# Designing a minibinder against Group-specific protein

The target is Group-specific protein, possibly just one domain of it.

Target sequence: MFKKIGVITLLFFLLSTNAFANTNKQIEVFDCKKEMVVQKQSLDSAIQKEAVQYAKSITGPFKNLNVVPKDGHMIKIPLSKPVPITNQWLHTTIDEVLILLPLNEKPYIMLYDDENNPHFYYVKGDPKGLLKQMNVKIN

Starting binder: MIYIDFIDLDEELQERIIEYLSDIDEKDLDNLIAVFAKNDDDEPKEDSLLLFVYNIKTKKYFGLPSEFFGDRILKKLEERL

Modelled complex:
Amino acid sequence: MFKKIGVITLLFFLLSTNAFANTNKQIEVFDCKKEMVVQKQSLDSAIQKEAVQYAKSITGPFKNLNVVPKDGHMIKIPLSKPVPITNQWLHTTIDEVLILLPLNEKPYIMLYDDENNPHFYYVKGDPKGLLKQMNVKIN
Amino acid sequence: MIYIDFIDLDEELQERIIEYLSDIDEKDLDNLIAVFAKNDDDEPKEDSLLLFVYNIKTKKYFGLPSEFFGDRILKKLEERL
């Protein structure tokens, strides 16, 4: 909460808020070191589909005291419709996939369950293809 | 989620959290709630997932970038309080 200047120059983004379906459903990329969102883009059905496939590739629980990377990126991918996930750890629907990309470490994800409890997992997939499709500049 | 008074945590875990979240005022520990994501048991351990620390008097959060993804977590805390 330090950098709270409240001076977030997002004037540009005020103009694209019509919509139904709607308002806060954008894909957002957060730079952990700068502590700010550095990229936003419209929700895309192909990107949503890949994010869901990525979220279904859970290999095990993430275990670390520090859940937010100090360096790296986080990518929030909302889902236009809730998607069921059933495996040995979760039996729920999800409406968002958060991808956490620590610098030089294994990626992991956060999923909210239908009671809005967060769950953190390692995944099998490599996010590089998804990042390229989103044209995300990470480095 | 697991909510626990910060001072009830194991002392070694308290020290690691303070080192990790360097902005915590050590004179104010009695007012802190530590919030962890659910894990296999109810007692926080050193590999438990710390979401944030919350000061019930100043209403400050430590750890979570609430502008990006903490809103649902914070709302659950507020409903509990």

Every structure and binding effect described here is a computational prediction, not a measurement.

## 1. L51A + L64Y + K76Q

With L51A + L64Y + K76Q, the binder is predicted to bind much less tightly. Y64, in a loop, gains hydrophobic contact with target F30, V68 and M74. But alanine at strand position 51 cannot reach target P118 and F120, and glutamine at 76, in helix 2, drops the lysine's hydrogen bonds to target E115 and N117. Those losses likely outweigh the gain, so the starting design remains the baseline.

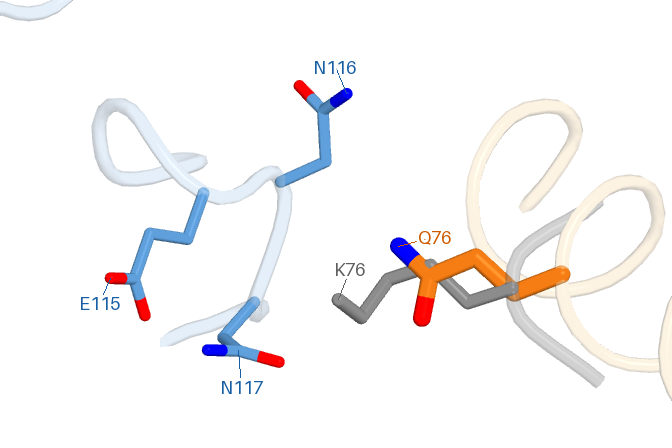
K76Q near target E115, N116 and N117, with the old side chain gray, the new one orange and target residues blue. Each close-up shows one of several predicted models, with close polar atoms joined by dashes; some don't hold up in repeat predictions, and the text doesn't count them.

## 2. L64P + S66P

After L64P + S66P, the predicted affinity is higher. Binder L64 only grazed target V68, whereas P64 rests against F30, V68 and M74. Position 66 has no lasting target contact before or after, but prolines restrict the backbone and may hold this loop in a useful shape. Binder R72 also gains a salt bridge to target E96. Both substitutions enter the baseline.

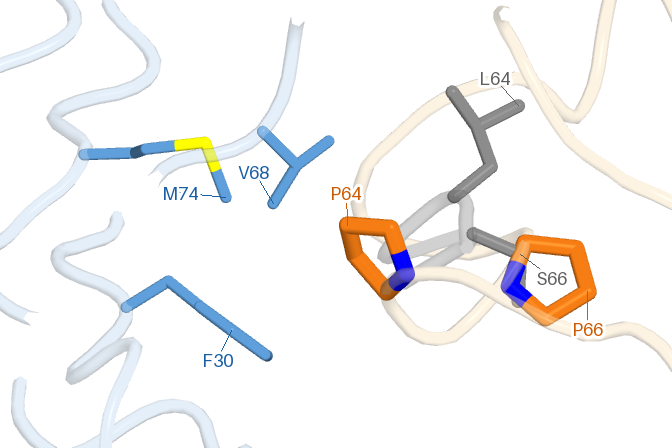
L64P + S66P near target F30, V68 and M74, with the old binder overlaid on the new pose.

## 3. L50A + F69L

The modelled outcome of L50A + F69L is a strongly destabilized complex. Loop residue L50 lay against target L65 and hydrogen-bonded to it backbone to backbone; alanine keeps neither interaction. In helix 2, L69 retains target M110 and F120 but loses V68 and L98, which the larger ring reached. Either loss of hydrophobic surface could be responsible, and the baseline stays.

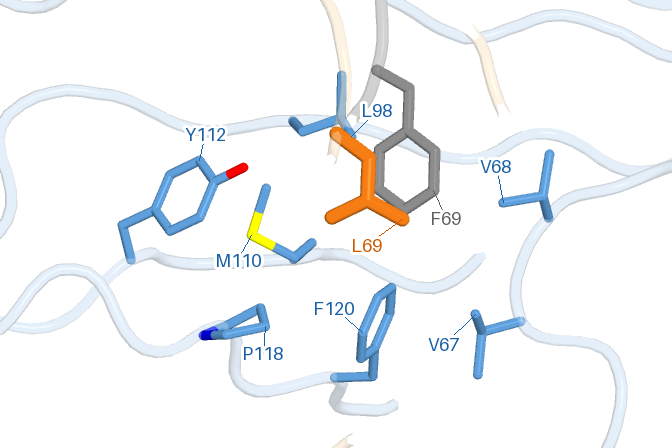
F69L among target V68, L98, M110 and F120.

## 4. L49W + G70W + K76T

Here's my read on the prediction for L49W + G70W + K76T: probably a loss in affinity. Loop residue W49 hydrogen-bonds to the target's F62 backbone and reaches H119, but leaves K63 and N64. In helix 2, W70 trades glycine's backbone hydrogen bond to target Y112 for contact with P118 and F120, while T76 falls out of reach. The added bulk apparently fails to repay what is lost.

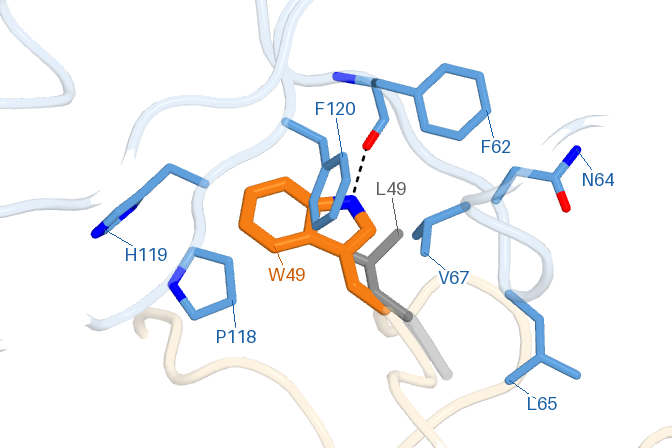
L49W beside target F62, V67, H119 and F120.

## 5. E46P + R72S

With E46P + R72S, the binder is expected to bind far less tightly. No reliable arrangement of the complex emerges, so I can't describe new contacts. In the baseline, loop residue E46 hardly meets the target, while R72 in helix 2 forms salt bridges with target D95 and E96, lies along Y112 and hydrogen-bonds to N116. Removing arginine is my first suspect, though proline could also distort the loop.

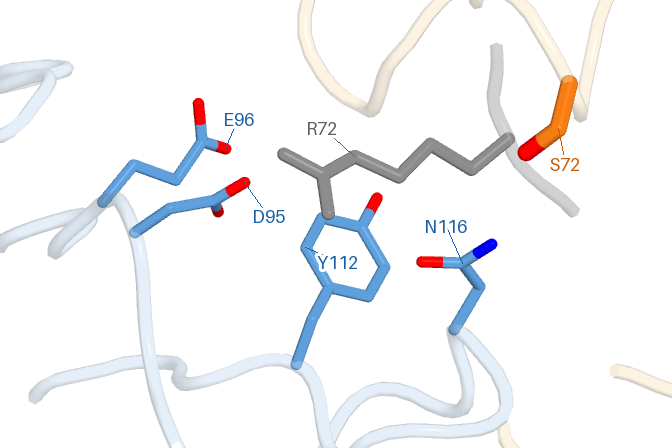
R72S with target D95, E96, Y112 and N116.

## 6. R72Q + K76R

After R72Q + K76R, the computed affinity is much lower. Neutral Q72 holds none of the arginine's contacts. R76 keeps its positive charge, but bonds to the target's N116 backbone in place of E115 and N117. An extra arginine one turn along the helix does not appear to make up for leaving the target's acidic pair without its partner.

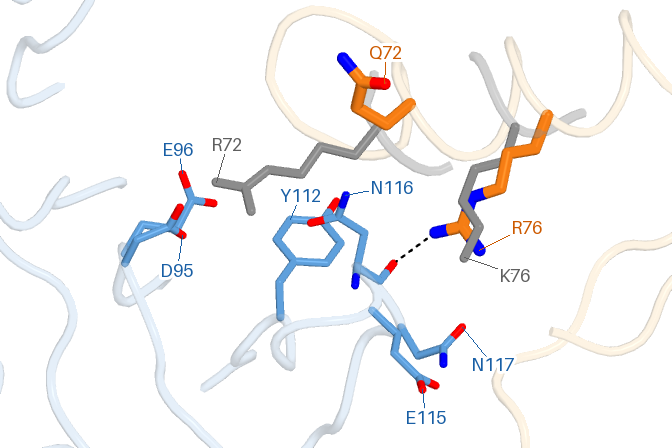
R72Q + K76R near target D95, E96, E115, N116 and N117.

## 7. L50I + F68N

The predicted outcome of L50I + F68N is a severely destabilized complex. I50 preserves the leucine's interactions with target L65. Binder F68, in helix 2, covered a broad patch of target E28, F30, V37, M74, K76 and L98; the small, polar asparagine only skims its edge, and the binder repositions. Leaving that patch uncovered seems the likelier cause.

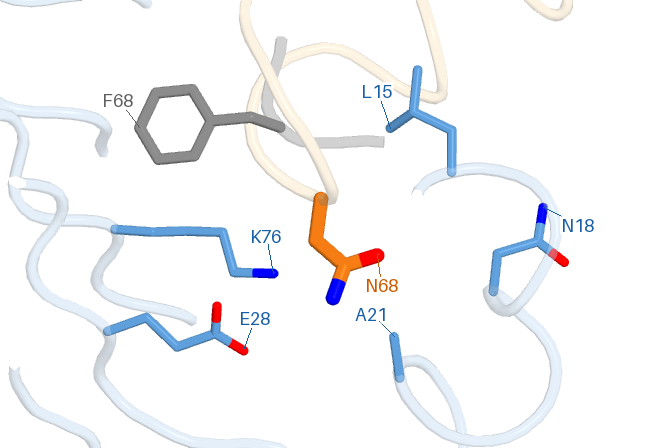
F68N with target E28 and K76, with the old binder overlaid on the new pose.

## 8. Y20R + S48G

My read on Y20R + S48G: probably a loss in predicted affinity. In helix 1, arginine swaps the tyrosine's hydrogen bond to the target's V68 backbone for one to N66, and brings a positive charge close to target K70. Loop residue G48 makes a backbone hydrogen bond with target L65. Charge repulsion could explain the result, as could glycine's extra flexibility.

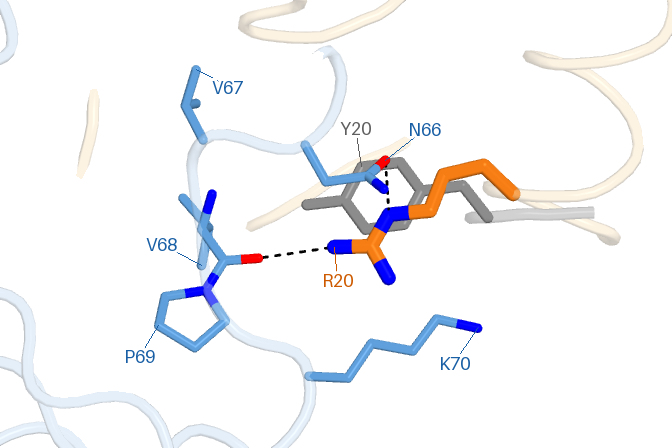
Y20R beside target N66, V68 and K70.

## 9. P64V + F68V + I73D

With P64V + F68V + I73D, the modelled binder holds on far less tightly. V64 keeps target V68 but loses F30 and M74, and valine at 68 retains only a backbone hydrogen bond to target K76. In helix 2, D73 hydrogen-bonds to target Y112, giving up isoleucine's nonpolar contact with Y112 and P118. The binder shifts, plausibly because so much hydrophobic contact disappears at once.

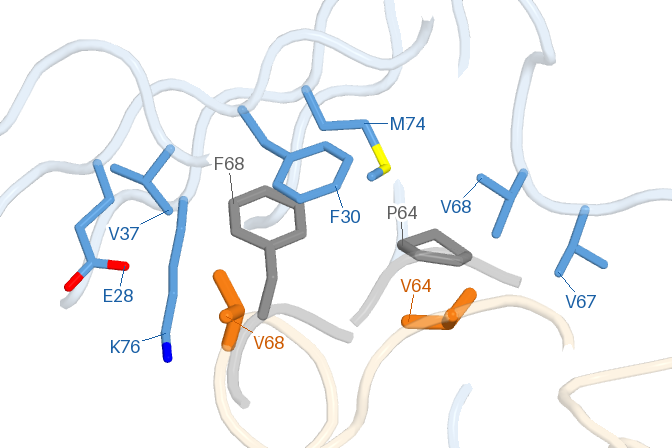
F68V + P64V near target F30, V37, V68, M74 and K76.

## 10. R16Y + F68L

After R16Y + F68L, the expected affinity is lower. Position 16 in helix 1 leans on target L65 as either residue. Binder L68 touches target F30 and V68 but misses the rest of the ring's patch, including M74 and L98. That smaller footprint suggests hydrophobicity alone is not enough at 68.

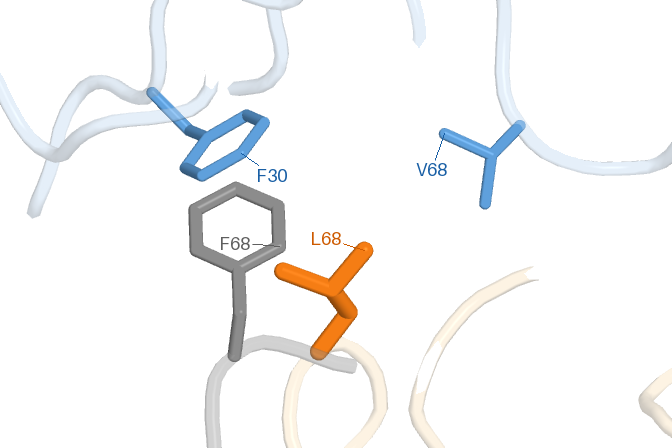
F68L beside target F30 and V68, with the old binder overlaid on the new pose.

## 11. P64K + G70N

In the prediction, P64K + G70N destabilizes the complex. K64 forms a salt bridge with target E35 but abandons F30, V68 and M74. N70 loses the backbone hydrogen bond to target Y112, although binder F69 picks one up. An exposed salt bridge competes with water and may be a poor trade for proline's contacts and rigidity.

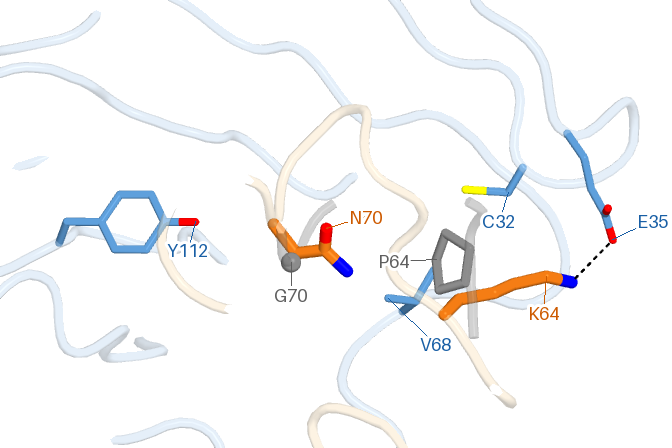
P64K + G70N near target E35, V68 and Y112, with the old binder overlaid on the new pose.

## 12. L50S + R72Y

Here's how I read L50S + R72Y: probably a drop in computed affinity. S50 stays against target L65, keeps the backbone pairing and extends it to V67. Y72 still touches target N116, but loses the hydrogen bond there, the contact with Y112 and the salt bridges. The missing charge looks like the main cost.

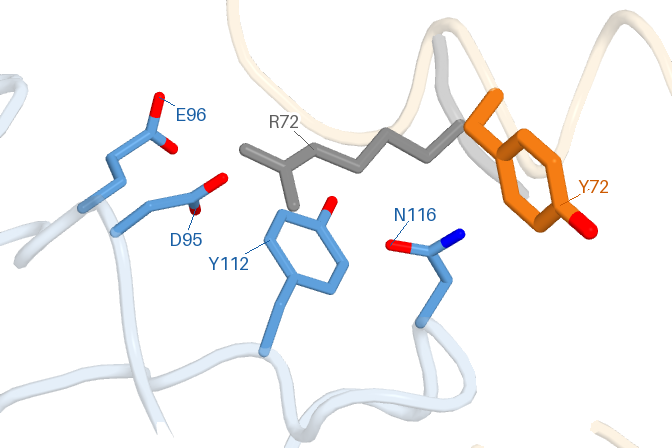
R72Y with target D95, E96, Y112 and N116.

## 13. I4A + Y20F + L49N

With I4A + Y20F + L49N, the binder is predicted to bind more tightly. N49 hydrogen-bonds to the backbone of target F62 and N64 while staying against V67 and F120. An amide suits the exposed backbone of a loop, which leucine's side chain cannot bond to.

F20 keeps target N66 but loses K70 and the hydrogen bond to V68, and strand position 4 stays off the interface. N49 is the most plausible contributor, though it isn't tested alone. All three substitutions join the baseline.

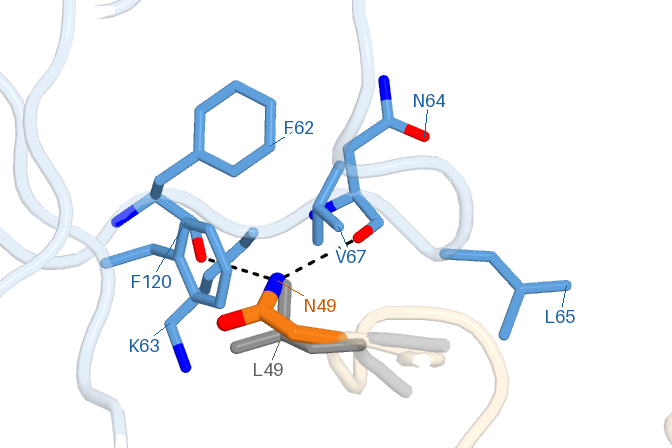
L49N beside target F62, N64, V67 and F120.

## 14. N49I + R72M

After N49I + R72M, the modelled affinity is far lower. I49 sits against target F62, V67 and F120 but cannot make the amide's hydrogen bonds. M72 follows arginine's path along target Y112 and N116, without its salt bridges or hydrogen bond. Both keep nonpolar contact while shedding polar interactions, which suggests that filling the space is insufficient.

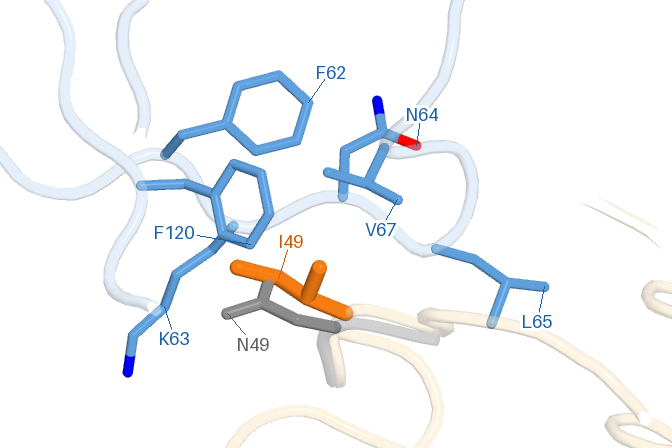
N49I near target F62, N64, V67 and F120, with the old binder overlaid on the new pose.

## 15. P65L + F68R

The computed outcome of P65L + F68R is a more stable complex. Binder loop position 65, previously out of contact, now reaches target V67. R68 gives up the ring's contacts with target F30, V68 and M74, instead forming a salt bridge with E28 and lying against V37, despite the like charge of K40 nearby.

Meanwhile, binder P66 moves onto target F30 and M74, and binder F69 lies against the same patch. My inference is that 68 can leave the hydrophobic patch when neighbors cover it and its new side chain finds a partner. Both substitutions go into the baseline.

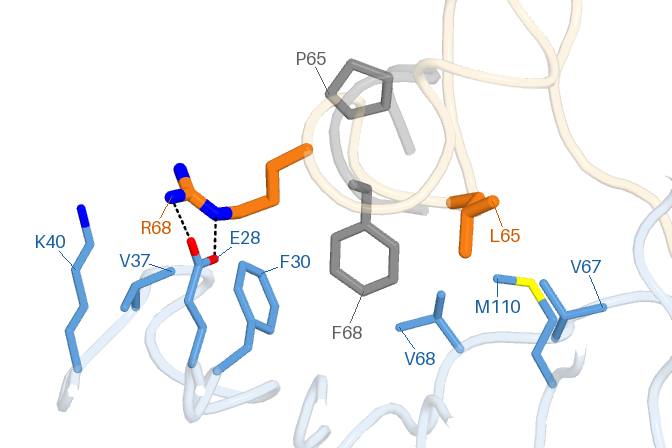
F68R + P65L near target E28, V37, K40 and V67.

## 16. L65V + R68E

My take on L65V + R68E: probably a loss in expected affinity. The shorter V65 only brushes target V67 and V68. E68 loses the salt bridge to target E28 and the contact with V37, and merely grazes target K76. Acidic E28 probably favors a positive partner, although the valine may share the blame.

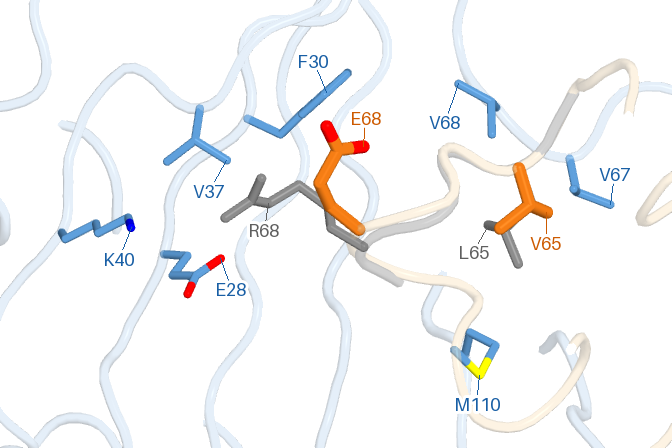
R68E + L65V near target E28, V37, K40 and V67.

## 17. N49F + R68F

With N49F + R68F, the predicted binding is much weaker. F49 touches target F62, V67 and F120 without the amide's hydrogen bonds. F68 reclaims its old patch but forfeits the salt bridge. The binder shifts, with its P66 leaving target F30 and its L50 losing the backbone pairing with target L65. Since F68 served in earlier baselines, I suspect position 49 or a poor fit with the remodelled loop.

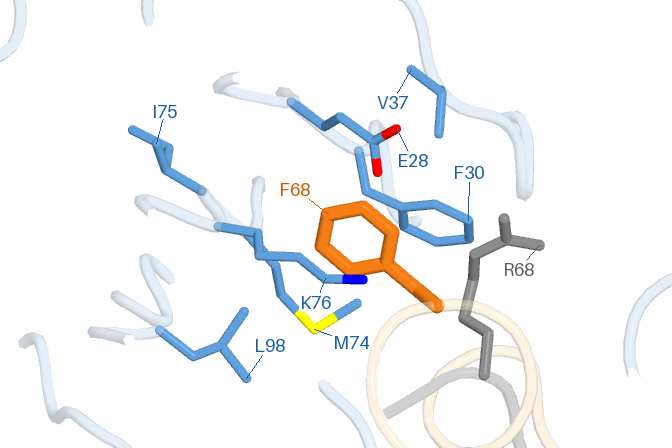
R68F among target E28, F30, V37, M74, K76 and L98.

## 18. P64T + I73F

After P64T + I73F, the computed affinity is lower. In this baseline P64 makes only glancing contact, as does threonine. F73 keeps target Y112 and P118 and adds M110. The contacts don't explain the decline; lost loop rigidity or crowding by the ring are possibilities.

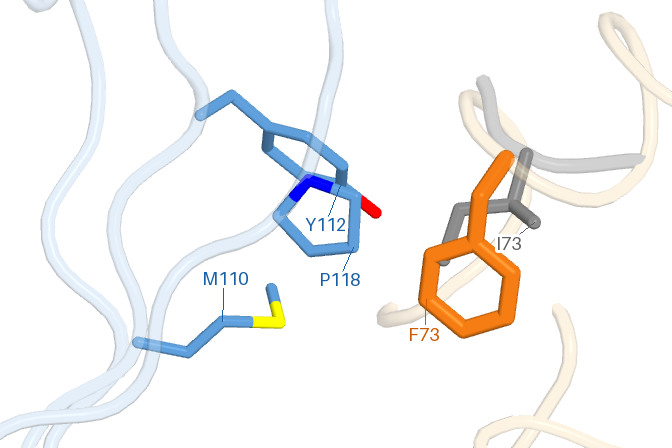
I73F beside target M110, Y112 and P118.

## 19. N49L + L50I + R72K

The modelled outcome of N49L + L50I + R72K is a greatly destabilized complex. L49 touches only target F62, and I50 disengages from target L65. K72 keeps the salt bridge to target D95, but not the one to E96 or the hydrogen bond to N116. The binder moves, and helix 1 loses its hold on target L65 and N66. Chemically mild swaps apparently add up here.

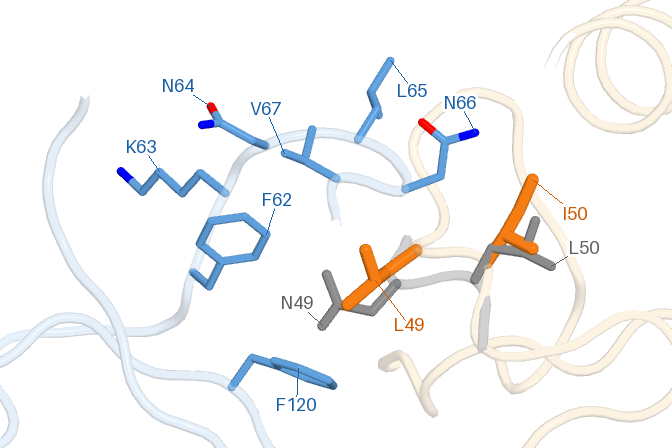
N49L + L50I near target F62, N64, L65 and V67.

## What this target wants from a binder

The best design is mutant 15, which carries I4A + Y20F + L49N + L64P + P65L + S66P + F68R. It is predicted to bind far better than the starting design, with a confidently modelled interface.

Final binder: MIYADFIDLDEELQERIIEFLSDIDEKDLDNLIAVFAKNDDDEPKEDSNLLFVYNIKTKKYFGPLPERFGDRILKKLEERL

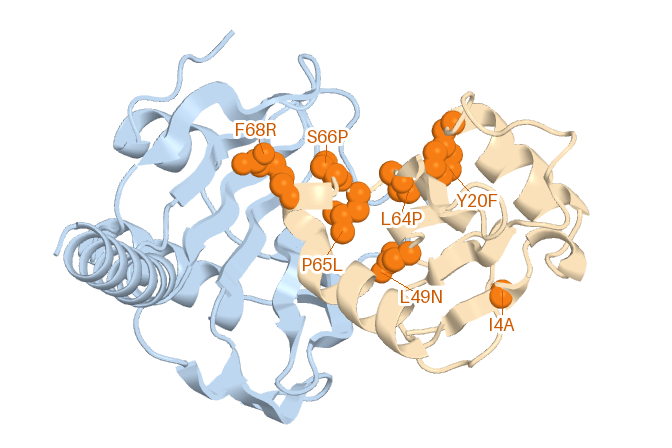
The final complex, with the target pale blue, the binder pale orange and side chains that differ from the start shown as orange spheres.

Substitutions always came in groups, so preferences at single positions are inferences.

Along the target's F62 to V67 loop, the predictions favor backbone pairing from binder residues 47, 48 and 50, with asparagine at 49 bonding to the exposed backbone. Binder L13, F20 and L50 supply nonpolar contact around target L65.

On the target's sheet, they favor hydrophobic cover: binder P66 and F69 over F30 and M74, I73 against Y112 and P118, and L51 against P118 and F120. Proline at 64 and leucine at 65 complete the preferred binder loop, the leucine reaching target V67.

Around that patch, they favor specific positive side chains on helix 2. Binder R68 pairs with target E28, binder K76 hydrogen-bonds to E115 and N117, and R72 engages D95, E96 and N116. Every mutant replacing R72 fares worse, even the one with lysine.

The predictions argue against trimming the hydrophobic residues at 50, 51 and 69, putting short or acidic residues at 68, making 73 acidic, or placing a positive charge at 20 beside target K70. They also give no support to adding aromatic bulk at 49, 70 or 73 just to touch more of the target.